A minibinder against a phosphopantetheine-binding protein

The site on this phosphopantetheine-binding protein from Streptomycetaceae posed a problem of mixed chemistry. Exposed hydrophobic side chains lay among acidic and basic ones, so a binder had to cover a greasy surface while accommodating charges of both signs. The structures and binding effects described here were plausible estimates from computation, not measurements.

Target sequence: MDRITERILTILQDKFSLDGELTATTAFSDLDLDSLVLLELSVILEREFGARVPEDEMAEAGSVAGLAALISARTAAV

Starting minibinder, 69 residues: SEEEREEEIVRRLRKFFKQLRKEGLSIEEAIRRAYERLERIREQYGPDEAFYQEIYDAIIKHIEREYER

Backbone model:
């Protein structure tokens, strides 16, 4: 499991108390994430990885693995 | 840092909304209270027009989710 994926899972589990059935492939829609949670996540990830991913792009990514791939692609483009 | 400031702002808003739910407000009152709180935050932390627009959008979606199921 890559480092970005692992970090996103840790953030969701630690800061947002999503500890049950959370995996890298769990659909975000199954988690019923609130818009404020997603906004805070976007700010945290921008601080840590330098890539800002808006809430609608997170929804399109669909899962933690999808979000990690999106961040990786944006940081590699630098 | 700016990112730390933005993170703190959202964290304060989430805490505010958790407390607001306990008060049993109507959707209109919840929106008004949320906007008043955000105005105080804007005064304290300064301009960040693009970020505050994201916050406004997220607040509306949050309230719609909580009240419109």
């Amino acid at each position: 499991m890559d480092r970005i994926t692992e970090r996103i899972l840790t953030i969701l589990q630690d800061k947002f108390s999503l500890d049950g059935e959370l995996t890298a492939t769990t659909a975000f829609s199954d988690l019923d994430l609130d818009s404020l949670v997603l906004l805070e996540l976007s700010v945290i990830l921008e601080r840590e990885f330098g890539a800002r991913v808006p809430e609608d792009e997170m929804a399109e990514a669909g899962s933690v693995a999808g979000l990690a791939a999106l961040i990786s692609a944006r940081t590699a483009a630098v | 840092s700016e990112e730390e400031r933005e993170e703190e702002i959202v964290r304060r808003l989430r805490k505010f909304f958790k407390q607001l739910r306990k008060e049993g407000l109507s959707i209109e009152e919840a929106i008004r209270r949320a906007y008043e709180r955000l105005e105080r935050i804007r005064e304290q932390y300064g301009p960040d027009e693009a970020f505050y627009q994201e916050i406004y959008d997220a607040i509306i979606k949050h309230i719609e989710r909580e009240y419109e199921r």

The starting binder met the target with its first and third helices. From helix 1, Val10, Arg14 and Phe17 lay against a patch that included target Leu36, Val37 and Leu39. From helix 3, His62 and Arg65 reached a target loop bearing Asp32 and Asp34. Every edit was made in the binder, and each design was compared with its parent, the best design up to that point.

Changing phenylalanine 51 to isoleucine and alanine 58 to glutamate was predicted to impair binding severely. Both positions lay in helix 3, where Phe51 had rested on target Leu39 and Val43, and Ala58 on target Ser35 and Leu36. The variant could not be placed reliably. A charge in alanine's small space may have been costly, but the edits were not separated.

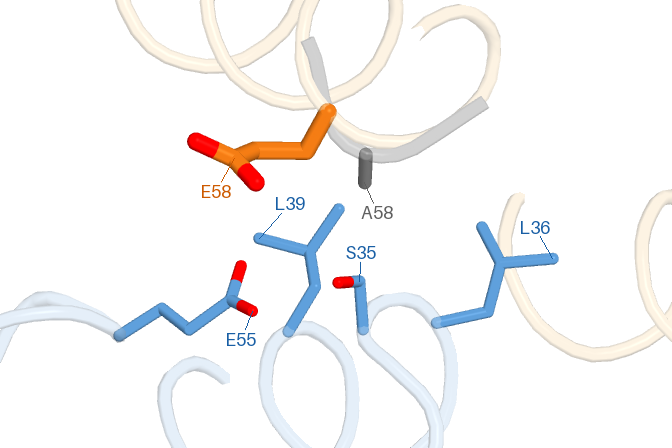
Alanine 58 to glutamate, laid onto the parent's pose, with the old side chain gray, the new one orange and target Ser35, Leu36, Leu39 and Glu55 blue. These views use one predicted model apiece and draw its polar contacts as dashes; some don't hold up in repeat predictions, and the text doesn't count them.

With glutamate 7 to alanine and isoleucine 55 to leucine introduced, predicted affinity rose. Glu7, in helix 1, had formed salt bridges with target Lys15 and Arg47 but sat near the like charge of target Glu40; alanine only grazed the surface. In helix 3, Leu55 packed on target Leu39, which isoleucine had hardly reached, and Ala58 gained that contact as Phe51 lost it. Less repulsion or better packing could explain the gain. This design became the parent.

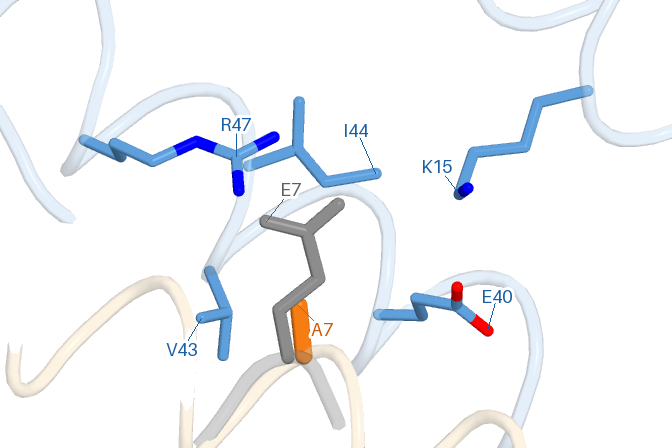
Glutamate 7 to alanine, with target Lys15, Glu40, Val43, Ile44 and Arg47.

The variant with arginine 11 to histidine and histidine 62 to asparagine was modelled as associating far less readily than the parent, and had no dependable pose. Arg11 had only brushed target Glu40, whereas His62 had hydrogen-bonded to target Asp34 and packed on Leu36. Losing that ring seemed the likelier cause.

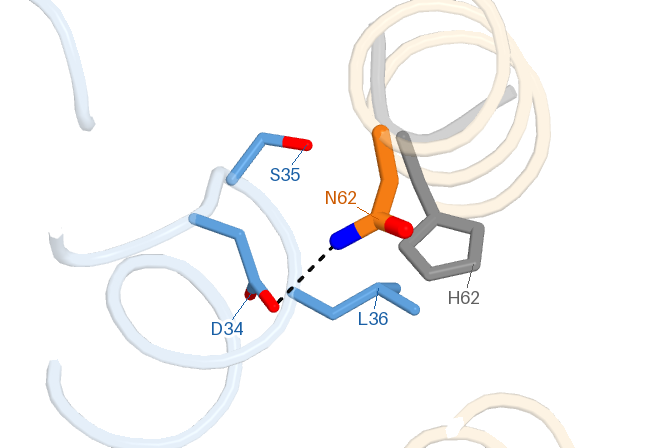
Histidine 62 to asparagine, with target Asp34, Ser35 and Leu36.

Carrying glutamate 4 to tyrosine and glutamate 54 to phenylalanine, the binder formed a much weaker predicted interaction. Glu4 had lain against target Arg47, while Glu54, in helix 3, had packed on target Leu39 and paired with Arg52. Aromatic rings could not replace the negative charges beside these arginines, which may explain why no clear binding mode emerged.

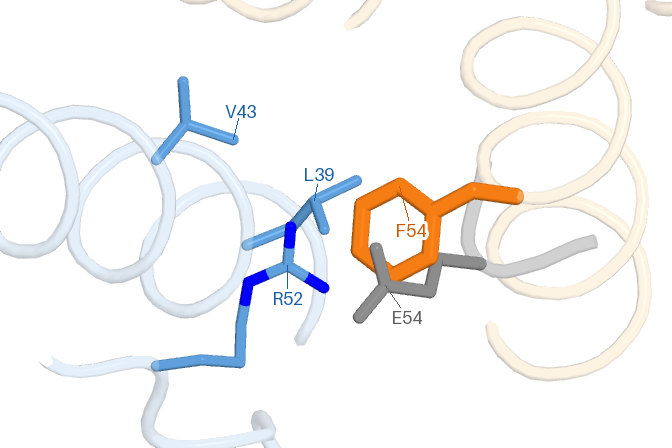
Glutamate 54 to phenylalanine, with target Leu39, Val43 and Arg52.

Editing glutamate 6 to lysine and leucine 55 to phenylalanine sharply reduced predicted binding and left the pose uncertain. Glu6, in helix 1, had rested on target Val43 and formed a salt bridge with Arg52, though near Glu46. Lysine could have repelled that arginine, or phenylalanine could have crowded target Leu39.

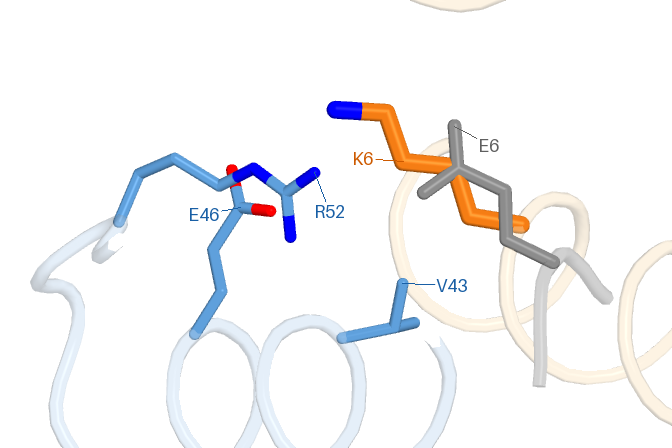
Glutamate 6 to lysine, with target Val43, Glu46 and Arg52.

With glutamate 3 to lysine and alanine 7 to proline introduced, computed affinity fell steeply, and no reliable complex remained. Glu3 had lain against target Glu46 and Arg47, so reversing its charge would exchange one unfavorable neighbor for another. Proline, which lacks a backbone amide hydrogen, may also have distorted helix 1.

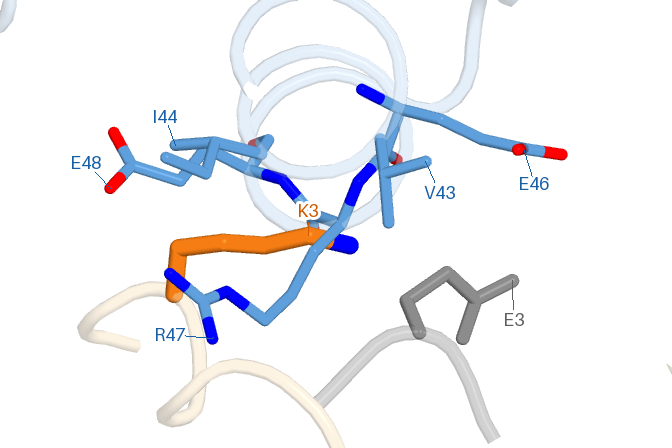
Glutamate 3 to lysine, laid onto the parent's pose, with target Val43, Glu46 and Arg47.

The design combining phenylalanine 51 to glutamine and leucine 55 to methionine was expected to associate much less readily, and its placement was unresolved. Phe51 had only skimmed target Val43 and Arg52, while Leu55 had packed on Leu39. Two flexible replacements, one polar, may have loosened this hydrophobic stretch of helix 3.

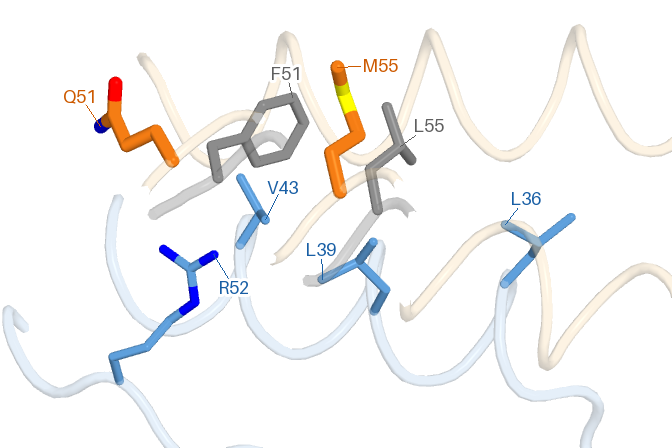
Leucine 55 to methionine and phenylalanine 51 to glutamine, laid onto the parent's pose, with target Leu36, Leu39, Val43 and Arg52.

Carrying leucine 55 to phenylalanine and alanine 58 to asparagine, the binder made a far weaker modelled interaction. Both original residues had touched target Leu39, and Ala58 had also fitted against Ser35 and Leu36. No convincing pose was found, perhaps because both replacements needed more room.

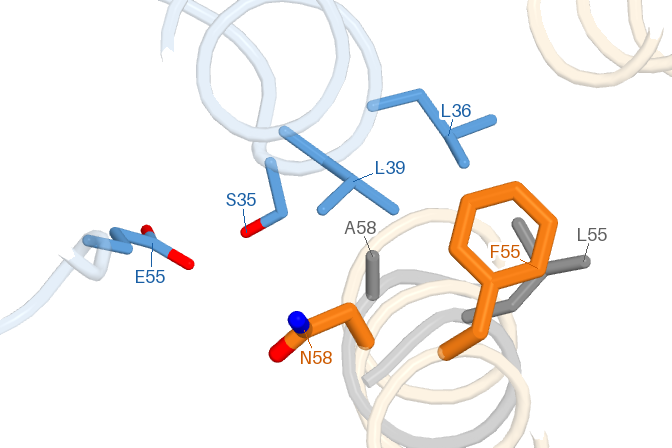
Alanine 58 to asparagine and leucine 55 to phenylalanine, laid onto the parent's pose, with target Ser35, Leu36, Leu39 and Glu55.

The single edit of glutamate 54 to arginine impaired predicted binding. Arginine kept the packing on target Leu39 and added a hydrogen bond to Ser42 and a salt bridge to Glu55. However, it faced target Arg52 with a like charge, and binder Lys61 lost its own bridge to target Glu55. The new contacts apparently did not repay these losses.

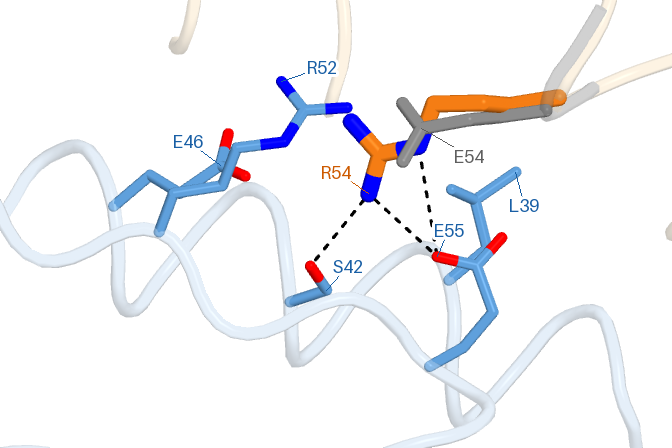
Glutamate 54 to arginine, with target Leu39, Ser42, Arg52 and Glu55.

With glutamate 54 to tryptophan introduced, predicted affinity dropped greatly, and the binder found no settled position. The large neutral ring could not reproduce the salt bridge to target Arg52 and may have fitted poorly beside Leu39.

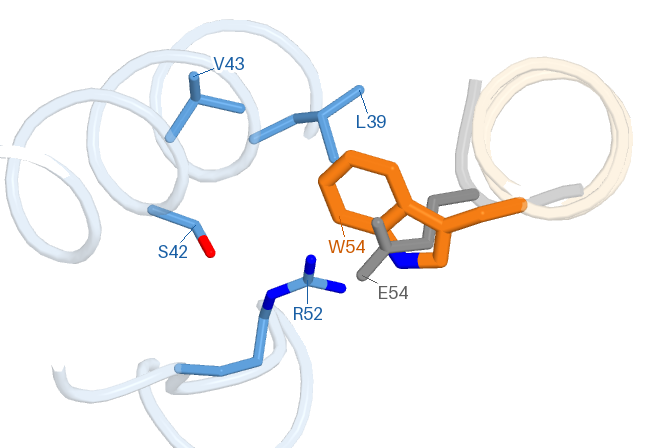
Glutamate 54 to tryptophan, with target Leu39, Ser42, Val43 and Arg52.

The variant with glutamate 3 to leucine and glutamate 4 to aspartate was predicted to associate more readily than the parent. Leu3 removed a like charge beside target Glu46 and packed on Val43 as well as Glu46 and Arg47. Asp4 formed a salt bridge with target Arg47, which the longer glutamate had merely lain against. Either could have helped, and both were carried forward.

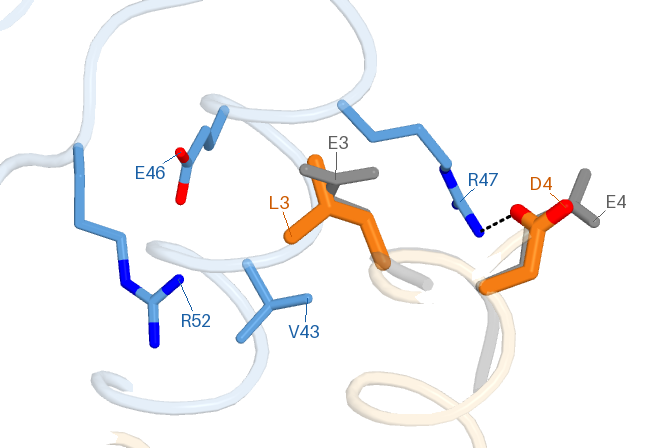
Glutamate 3 to leucine and glutamate 4 to aspartate, with target Val43, Glu46, Arg47 and Arg52.

Carrying phenylalanine 51 to asparagine, the binder formed a much weaker computed interaction. The ring had made only glancing contact with target Leu39, Val43 and Arg52, and asparagine made none that persisted. Binder Leu55 also lost target Leu39, and Ala58 lost Ser35 and Leu36, suggesting that the ring helped position helix 3.

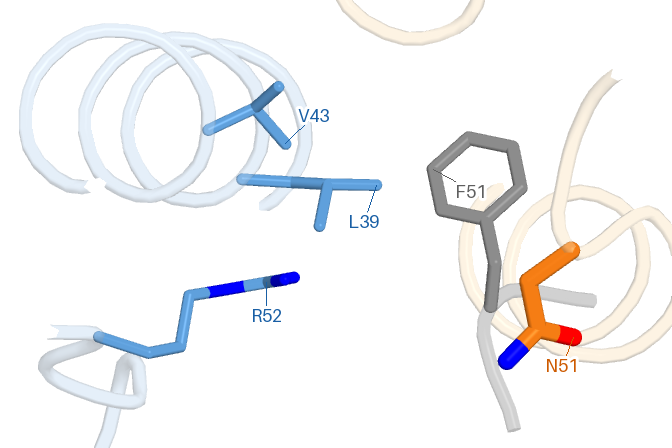
Phenylalanine 51 to asparagine, with target Leu39, Val43 and Arg52.

Changing phenylalanine 51 to methionine greatly impaired predicted binding. Methionine kept no steady hold on the target, and binder Ala58 lost target Leu39, although Arg65 gained packing on target Asp32. Hydrophobicity alone seemed insufficient here; the ring's shape or rigidity probably mattered.

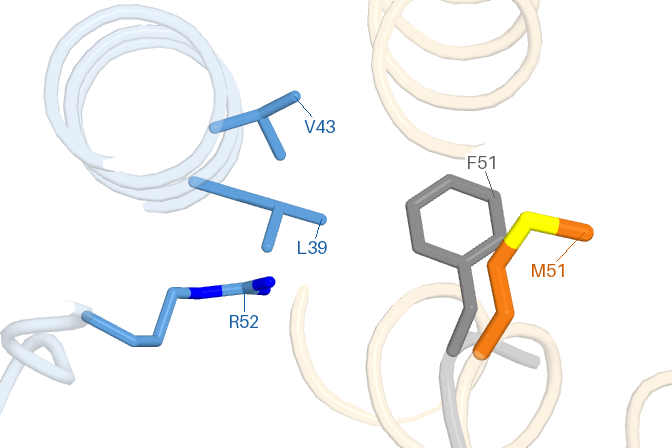
Phenylalanine 51 to methionine, with target Leu39, Val43 and Arg52.

With phenylalanine 17 to methionine and glutamate 54 to glutamine introduced, modelled affinity fell. Met17 scarcely reached target Leu36, on which the ring had packed. Gln54 stayed on target Leu39 but offered Arg52 a hydrogen bond in place of a salt bridge. Binder Leu3 and Val10 also lost packing, so the cost could not be assigned to one edit.

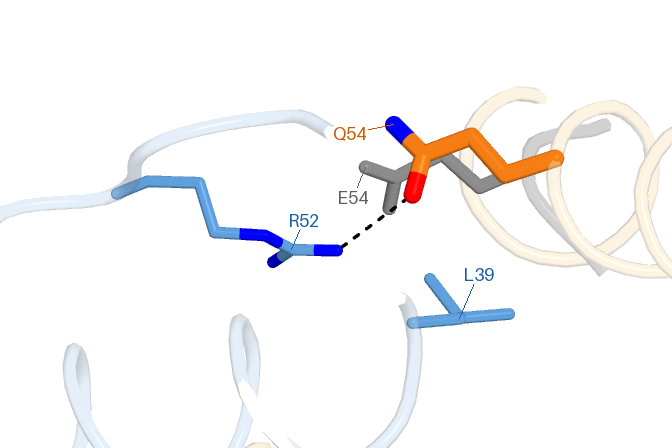
Glutamate 54 to glutamine, with target Leu39 and Arg52.

The design with arginine 14 to tyrosine and alanine 58 to tyrosine was expected to associate far less readily, and yielded no trustworthy pose. Arg14 had stretched across target Phe16, Leu36 and Val37 and paired with Glu40. Tyrosine could not supply that charge, and at position 58 its bulk probably exceeded the space against target Ser35, Leu36 and Leu39.

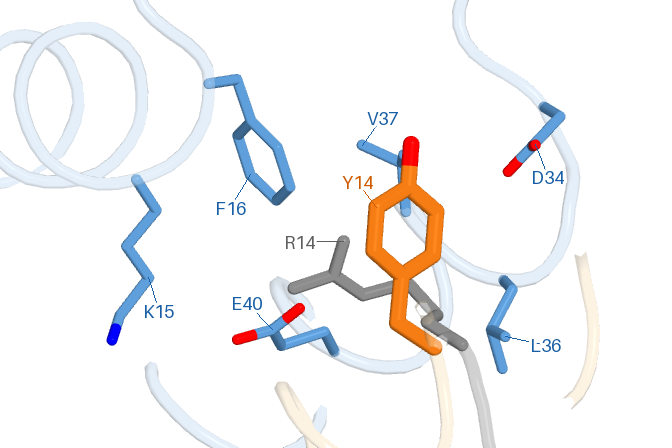
Arginine 14 to tyrosine, with target Phe16, Leu36, Val37 and Glu40.

Carrying arginine 11 to tyrosine and glutamate 36 to aspartate, the binder formed a stronger predicted interaction. Tyr11 lightly touched target Lys15 and Glu40, where arginine had brushed only Glu40. Binder position 36, in helix 2, made no steady target contact in either form. Binder Arg65 gained packing on target Asp32, but these small shifts did not clearly explain the improvement. Both edits were kept.

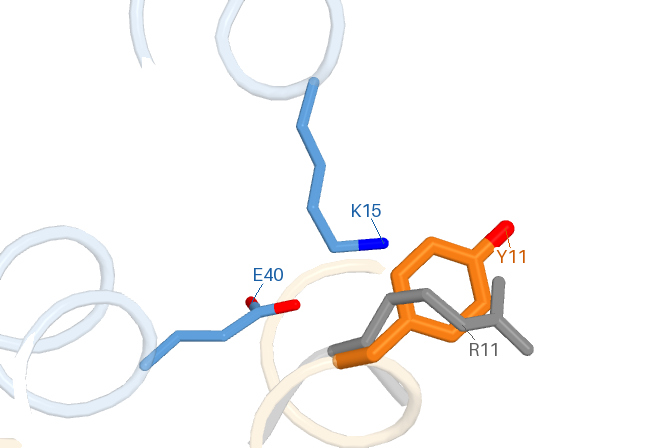
Arginine 11 to tyrosine, with target Lys15 and Glu40.

Editing leucine 3 to tyrosine and glutamate 54 to isoleucine was predicted to weaken binding greatly. Tyr3 gained a hydrogen bond to target Glu46 but lost Val43. Ile54 still packed on target Leu39 but could not pair with Arg52, and binder Ala58 lost Leu39. The result was consistent with a need for negative charge at position 54.

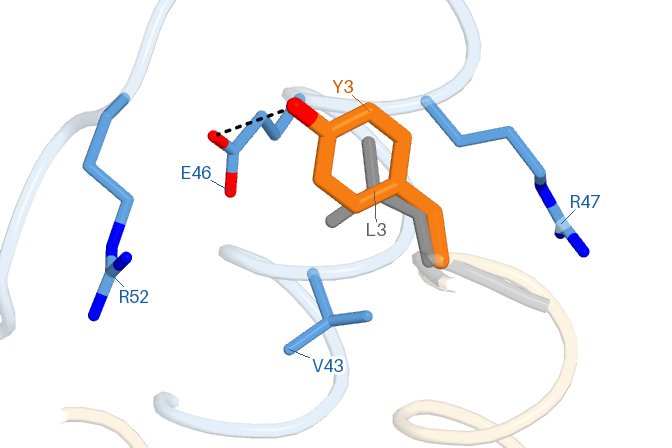
Leucine 3 to tyrosine, with target Val43, Glu46, Arg47 and Arg52.

With aspartate 48 to serine introduced, predicted affinity rose. Neither side chain at this binder loop position made steady target contact, and binder Leu55 lost its packing on target Leu39. The contacts therefore did not explain the gain. The edit was retained.

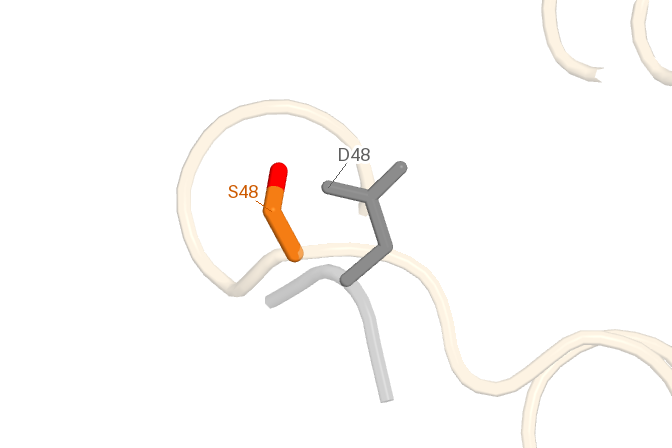
Aspartate 48 to serine, with no target residue close enough to be drawn.

That design was the best overall, with a confidently modelled interface and far better predicted binding than the start. It carried Leu3, Asp4, Ala7, Tyr11, Asp36, Ser48 and Leu55.

Final sequence: SELDREAEIVYRLRKFFKQLRKEGLSIEEAIRRAYDRLERIREQYGPSEAFYQELYDAIIKHIEREYER

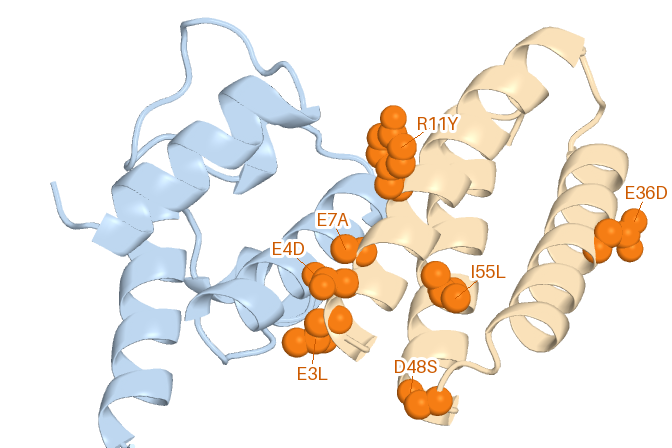
The whole final complex, with the target pale blue, the binder pale orange and side chains differing from the start as orange spheres.

Overall, the predictions favored close packing over target Leu36, Leu39 and Val43, bordered by matched charges. The favored helix 1 placed hydrophobic residues at positions 3, 10 and 17, acids at 4 and 6 facing target Arg47 and Arg52, and Arg14 facing target Glu40. The favored helix 3 kept a small residue at 58, Lys61 beside target Glu55, and His62 and Arg65 against the target's acidic loop. Many of these preferences rested on paired edits or modelled contacts alone.

Single edits gave the firmest support to binder Glu54, paired with target Arg52, and to Phe51, despite its slight direct contact. The predictions argued against replacing either. More tentatively, they disfavored larger side chains at 58, phenylalanine at 55, proline within helix 1 and positive charge at 3 or 6, near the target's arginines.